Interviewer: A tryptophan sits in one loop of this site, in a stretch rich in serines. The target is a TF-B3 domain-containing protein from oak, Quercus, and the design is a 64-residue minibinder.

The target sequence: MQKDQYNTPPTTSISHNYSTVASNTQEESTSMTLSTSFSPWTIIKKLTASDIGSLSRLLVQQSLVRQHILPFLGTDSVAKIESNGLSVTVFDQDSQSDYELVFKKWPSSKSYVFNGKWHENFVARRELKVGDIIGLYRDPCHSKFNFCVLLRAPHHQM

The starting binder: QKKKLKKLKEELEEVEEDIRAYIDIINDGDEELINYTFFREMIQSIKRYEELKREIEEAERQLQ

Modelled complex:
């Protein structure tokens, strides 16, 4: 009884891995969704205990929403936000992955929230803590919200 | 002193919004969210609300 033999292909591909790109220097040939010179994070929030807790929602101040989100949405989307909520995609730039949340104005509060599976998809997954600073903005090119963690709070175990 | 009072009032608004959120979730009957920890956090928010009201009243007295 014989075991199969196989060749190990030891070849390391040494490739000249690019050509000099002379002709694609169009004035707008380099499209950037995110400028390195300026932060696109129009909404910056230091997370509170309630953002981390059982409410499973991220609270965003009404003024920030009315300034940076609502003017760029259609009337149907705004109506949904002010009733049952609008299903939205939130792209986590740190993990390069999409998550679905619900963006809504809560009937009892004067604030807007991202809820749905906020706790599972962000708090638990990203291990968010009270005092962490996050950024949000809406991408007009892709009709998505963007998320990142801008700063982790100092953590003392002692 | 005025800075302290402003911060206290801002926190009170946030706690009130949290309390209203707990009520909304209870009324919606979202069973995934409604558990022992949820109610414990709601009770802590109510306690914090009462504490803030007392602190605001004291701070207002000190400004007179």

What are your answers based on?

Designer: Every structure and outcome here is computed, and none is measured. Each step compares a mutation in the binder with the parent, the best design so far.

Interviewer: Is p.Asp18Ser, in the first helix, predicted to bind more strongly than the starting design?

Designer: Yes, more strongly. The starting design has no reliable modelled position on the target. With Ser18 it finds one, and the serine hydrogen-bonds to the target's Ser50 and Arg57. A small, neutral hydroxyl may fit there better than a carboxylate. This becomes the parent.

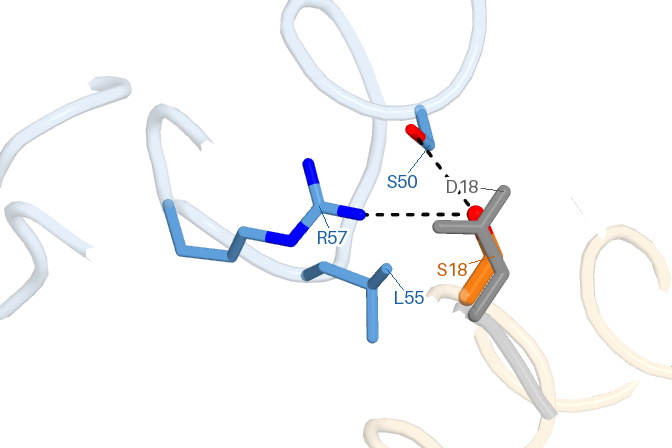
The p.Asp18Ser mutation, old side chain gray and new one orange, with target Ser50, Leu55 and Arg57 in blue. Only one of the repeated predictions is pictured each time, with dashes for its possible hydrogen bonds; the discussion ignores those that don't recur across predictions.

Interviewer: Does p.Glu14Val, a turn earlier, leave predicted binding better or worse?

Designer: Worse. Glu14 forms a salt bridge with the target's Lys45 and hydrogen-bonds to its Thr48, though it also lies near the like-charged target Asp51. Valine's side chain can form neither bond, which may be why the binder's placement becomes uncertain.

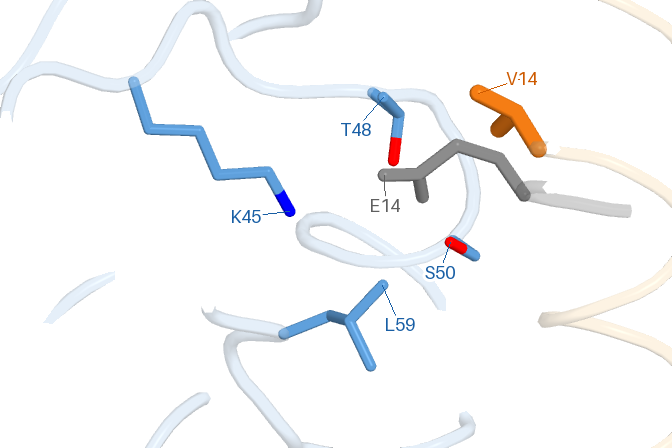
The p.Glu14Val mutation beside target Lys45, Thr48 and Ser50.

Interviewer: Is p.Leu33Tyr, in the loop between the helices, likely to make the binder stickier?

Designer: No, likely far less sticky. Leu33 only grazes target Ser54, Leu55 and Ser56, yet the tyrosine variant has no dependable docking position. Such light contacts don't explain so large a loss.

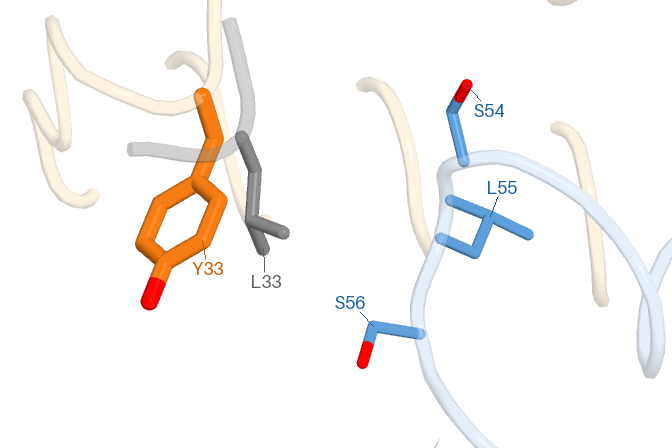
The p.Leu33Tyr variant laid onto the parent's pose, near target Ser54, Leu55 and Ser56.

Interviewer: Does p.Tyr22Phe, in the first helix, affect binding?

Designer: It seems to: predicted binding weakens. Tyr22 rests against the target's Leu55. Phenylalanine keeps the ring and drops only the hydroxyl, but the modelled complex becomes unreliable. The hydroxyl has no evident partner on the target, so the cause is unclear.

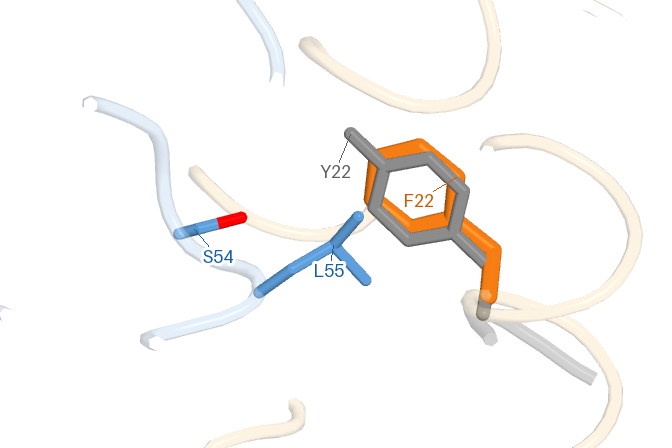
The p.Tyr22Phe mutation beside target Ser54 and Leu55.

Interviewer: Should I prioritize p.Glu17Asp, on the same helix, when choosing binders to make?

Designer: There's no particular reason to; predicted binding is about the same. Both acids lie against target Leu59, and the shorter one trades a hydrogen bond to target Ser109 for one to Ser111. That looks like an even exchange, and the parent keeps Glu17.

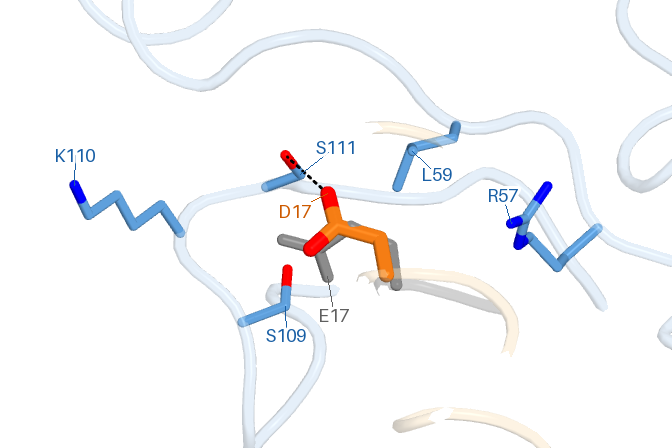
The p.Glu17Asp mutation with target Leu59, Ser109 and Ser111.

Interviewer: Briefly, how does p.Asp24Leu, further along that helix, change binding?

Designer: It erodes predicted binding. Asp24 leans on the target's tryptophan, Trp106, and hydrogen-bonds to both it and Ser108. Leucine might seem a natural neighbour for an aromatic ring, but it can't replace those bonds, and the binder no longer settles convincingly.

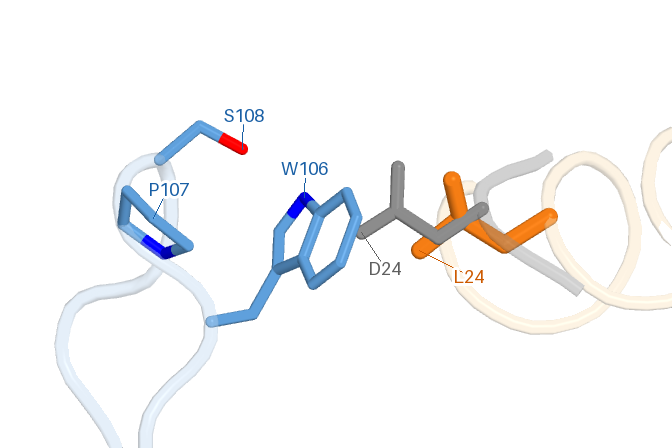
The p.Asp24Leu mutation beside target Trp106, Pro107 and Ser108.

Interviewer: Is p.Glu14Arg expected to be a stronger binder than the parent?

Designer: No, weaker. Arginine might pair with the target's Asp51, but it puts a positive charge where glutamate pairs with target Lys45. No trustworthy arrangement emerges, which suggests that reversing the charge costs more than it offers.

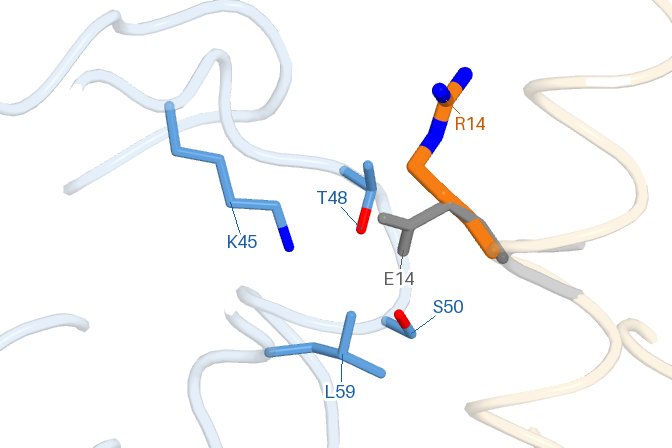
The p.Glu14Arg variant laid onto the parent's pose, near target Lys45, Thr48 and Ser50.

Interviewer: And does p.Glu14Trp leave binding better or worse?

Designer: Worse, by prediction, with the binder's position again in doubt. A large ring offers surface for packing, but it probably can't stand in for a carboxylate beside the target's Lys45 and Thr48.

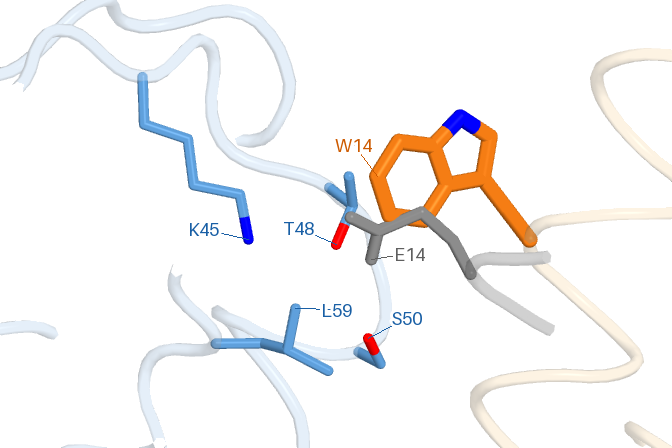
The p.Glu14Trp mutation near target Lys45, Thr48 and Leu59.

Interviewer: Is p.Glu41Pro, in the second helix, likely to make it stickier?

Designer: No, likely less sticky. Glu41 lies against target Gly53 and Ser54, hydrogen-bonding to the serine's side chain and backbone. Proline can't reproduce that and tends to distort helices. Either could explain why the variant lacks a well-defined placement.

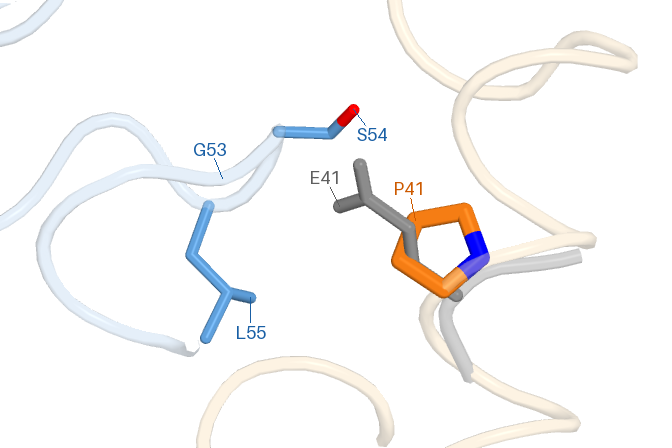
The p.Glu41Pro variant laid onto the parent's pose, by target Gly53, Ser54 and Leu55.

Interviewer: Does p.Ala21Gln, in the first helix, affect binding?

Designer: It seems to: predicted binding improves greatly. Ala21 touches target Leu55 and Trp106. Glutamine keeps those contacts and extends an amide that hydrogen-bonds to target Arg57, while the binder's Glu14 now also meets target Leu59. The longer side chain apparently fills space and supplies a polar partner at once. The new parent carries p.Asp18Ser/p.Ala21Gln.

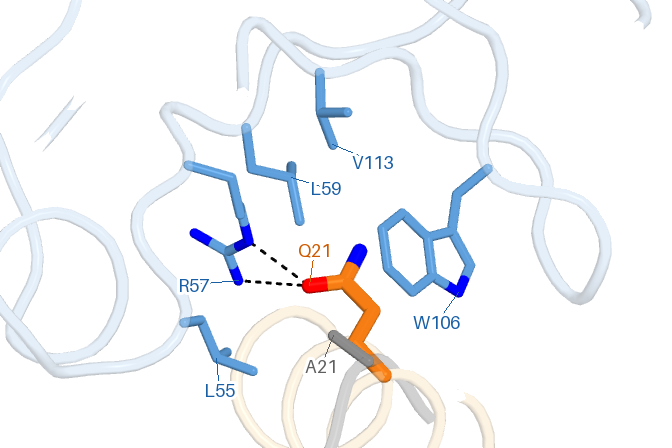
The p.Ala21Gln mutation among target Leu55, Arg57 and Trp106.

Interviewer: Should I prioritize p.Phe38Asn, in the second helix?

Designer: No, deprioritize it; predicted binding falls sharply. Phe38 only brushes target Ser54 and Leu55, whereas asparagine hydrogen-bonds to Ser54. Elsewhere, the binder's Glu17 gains contacts with target Ser109 and Lys110, and its Glu14 stops packing against target Thr48. Perhaps the ring helps hold the binder in position; the new bonds evidently don't compensate.

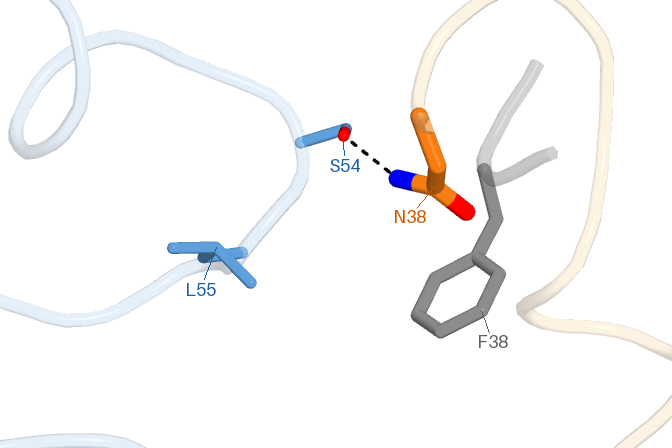
The p.Phe38Asn mutation beside target Ser54 and Leu55.

Interviewer: What does p.Asp24Asn do?

Designer: It severely erodes predicted binding. Asparagine is nearly aspartate's shape, yet it loses the hydrogen bonds to target Trp106 and Ser108 and scarcely reaches the ring. The binder's Ile25 loses its hold on Trp106 too. Together with the leucine result, this suggests that the carboxylate itself matters.

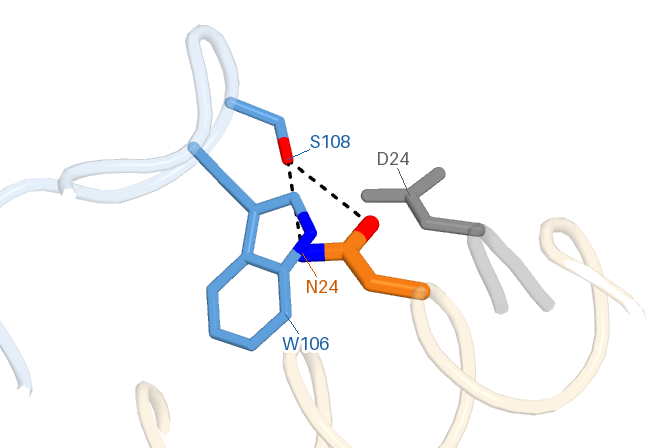
The p.Asp24Asn mutation with target Trp106 and Ser108.

Interviewer: Is p.Arg20Phe, in the first helix, predicted to be a stronger binder?

Designer: No, far weaker. Arg20 makes only glancing contact with target Ser108, but with phenylalanine there the binder can't be placed with any certainty. The contacts alone don't account for it.

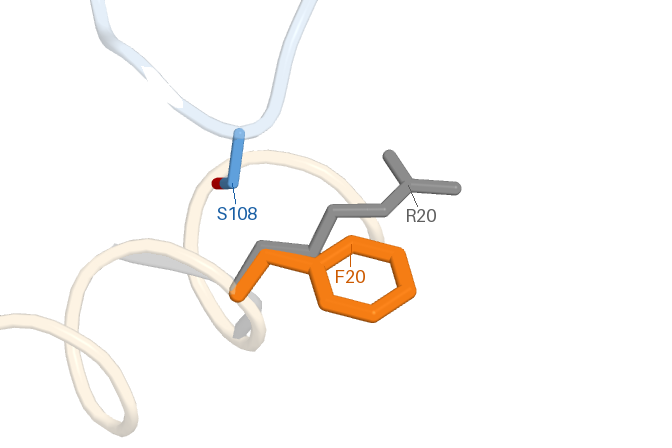
The p.Arg20Phe variant laid onto the parent's pose, near target Ser108.

Interviewer: Does p.Glu14Lys leave predicted binding better or worse?

Designer: Much worse. Lysine makes no lasting contact with the target, so glutamate's links to Lys45, Thr48 and Leu59 vanish. The binder's Glu17 and Ser18 lose their hydrogen bonds too, while its Arg20 and Asp24 gain contacts around target Ser108. The helix seems to shift once position 14 lets go.

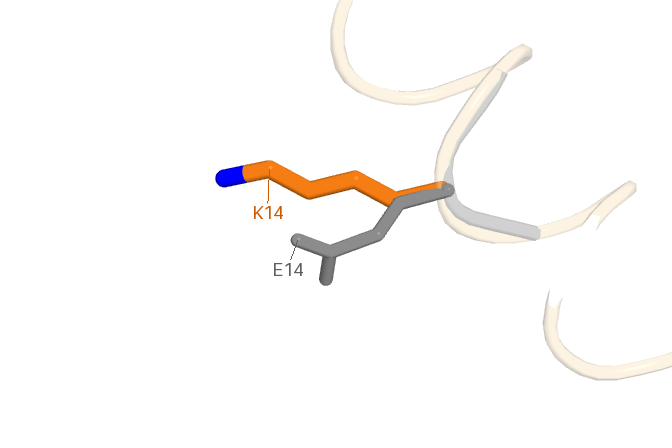
The p.Glu14Lys mutation, with the parent laid onto the new pose and no target residue close enough to draw.

Interviewer: Is p.Glu14Asp likely to make the binder stickier?

Designer: Yes, likely stickier. Aspartate gives up the salt bridge to target Lys45 and the contact with Leu59, but keeps Thr48, adds a hydrogen bond to Ser50 and no longer sits close to the target's Asp51. The binder's Phe38 also settles against target Ser54. So the salt bridge is dispensable, and what seems to count is an acid that accepts bonds from the target's hydroxyls. The parent is now p.Glu14Asp/p.Asp18Ser/p.Ala21Gln.

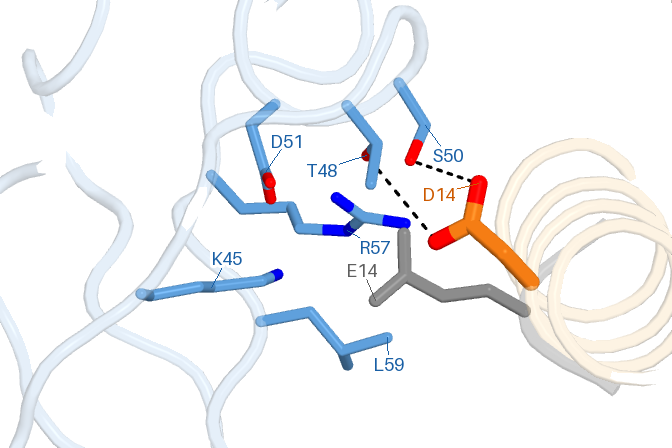
The p.Glu14Asp mutation with target Lys45, Thr48, Ser50 and Asp51.

Interviewer: On this parent, does p.Leu33Tyr affect binding?

Designer: It seems to: predicted binding weakens. This time the variant docks, with Tyr33 pressing on target Leu55, which leucine only skims. But the binder's Phe38 loses its packing against target Ser54, so the larger ring may gain its contact at a neighbour's expense.

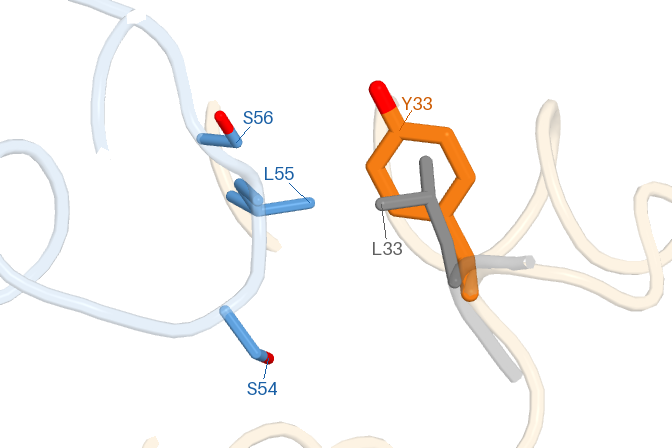
The p.Leu33Tyr mutation, with the parent laid onto the new pose, near target Ser54, Leu55 and Ser56.

Interviewer: Should I prioritize p.Gln21Asp?

Designer: No, deprioritize it; predicted binding falls steeply, and no reliable complex emerges. Gln21 nestles against target Leu55, Arg57 and Trp106 and hydrogen-bonds to the arginine. An acid sounds attractive beside arginine, but aspartate is shorter and probably forces a charge against the two hydrophobic side chains.

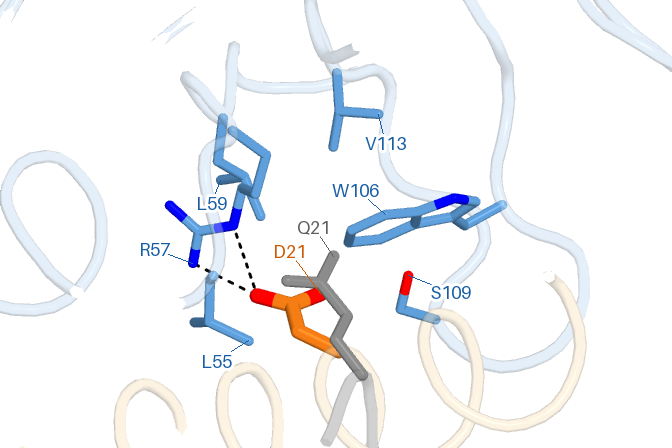
The p.Gln21Asp mutation among target Leu55, Arg57 and Trp106.

Interviewer: Briefly, how does p.Glu55Leu, in the binder's second helix, change binding?

Designer: It leaves predicted binding about as it is. Neither glutamate nor leucine keeps any contact with the target there, so the parent stays.

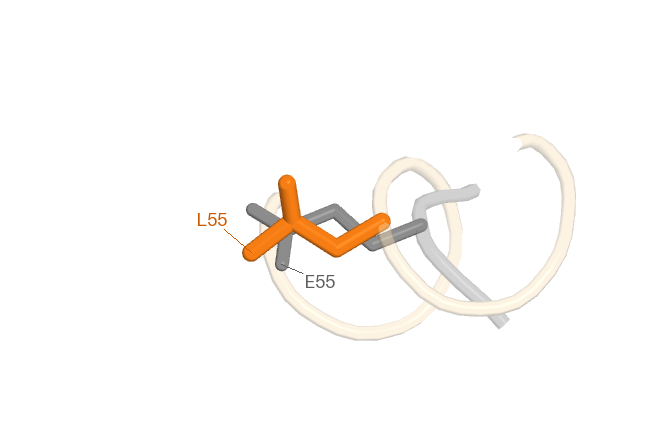
The p.Glu55Leu mutation, with no target residue close enough to draw.

Interviewer: Which design comes out best overall?

Designer: The one carrying p.Glu14Asp/p.Asp18Ser/p.Ala21Gln. It is predicted to bind far better than the start, and its modelled interface is well defined.

Its sequence: QKKKLKKLKEELEDVEESIRQYIDIINDGDEELINYTFFREMIQSIKRYEELKREIEEAERQLQ

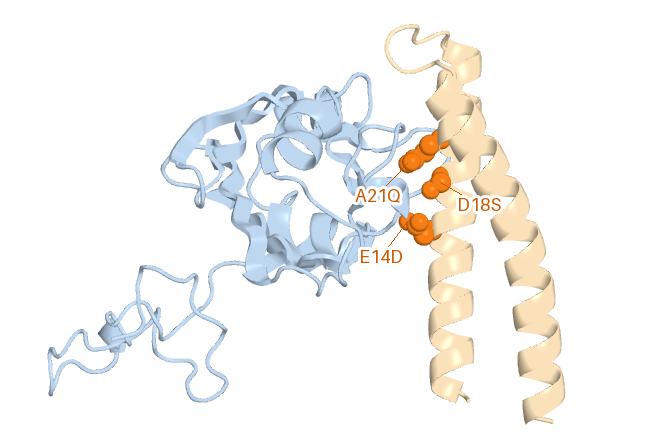
The final complex, target pale blue and binder pale orange, with side chains that differ from the start as orange spheres.

Interviewer: So what does this target want from a binder?

Designer: The predictions favor one helix face of well-fitted polar side chains. Binder position 14 prefers a short acid for target Thr48 and Ser50, and position 18 a small hydroxyl for Ser50 and Arg57. Position 21 favors glutamine, which lies against target Leu55 and Trp106 while bonding to Arg57. Position 24 needs its aspartate for target Trp106 and Ser108, whereas position 17 accepts either acid.

Around that core, the binder's Tyr22 covers target Leu55, its Ile25 meets Trp106, and its Phe38 and Glu41 hold the target loop at Ser54. The predictions favor keeping these, along with the binder's Arg20 and Leu33, despite their light contacts.

They argue against positive or hydrophobic residues at binder position 14, aspartate at 18 or 21, leucine or asparagine at 24, and proline at 41. Small changes such as phenylalanine at 22 can be costly, and a new contact is no guarantee of a gain when others slip away.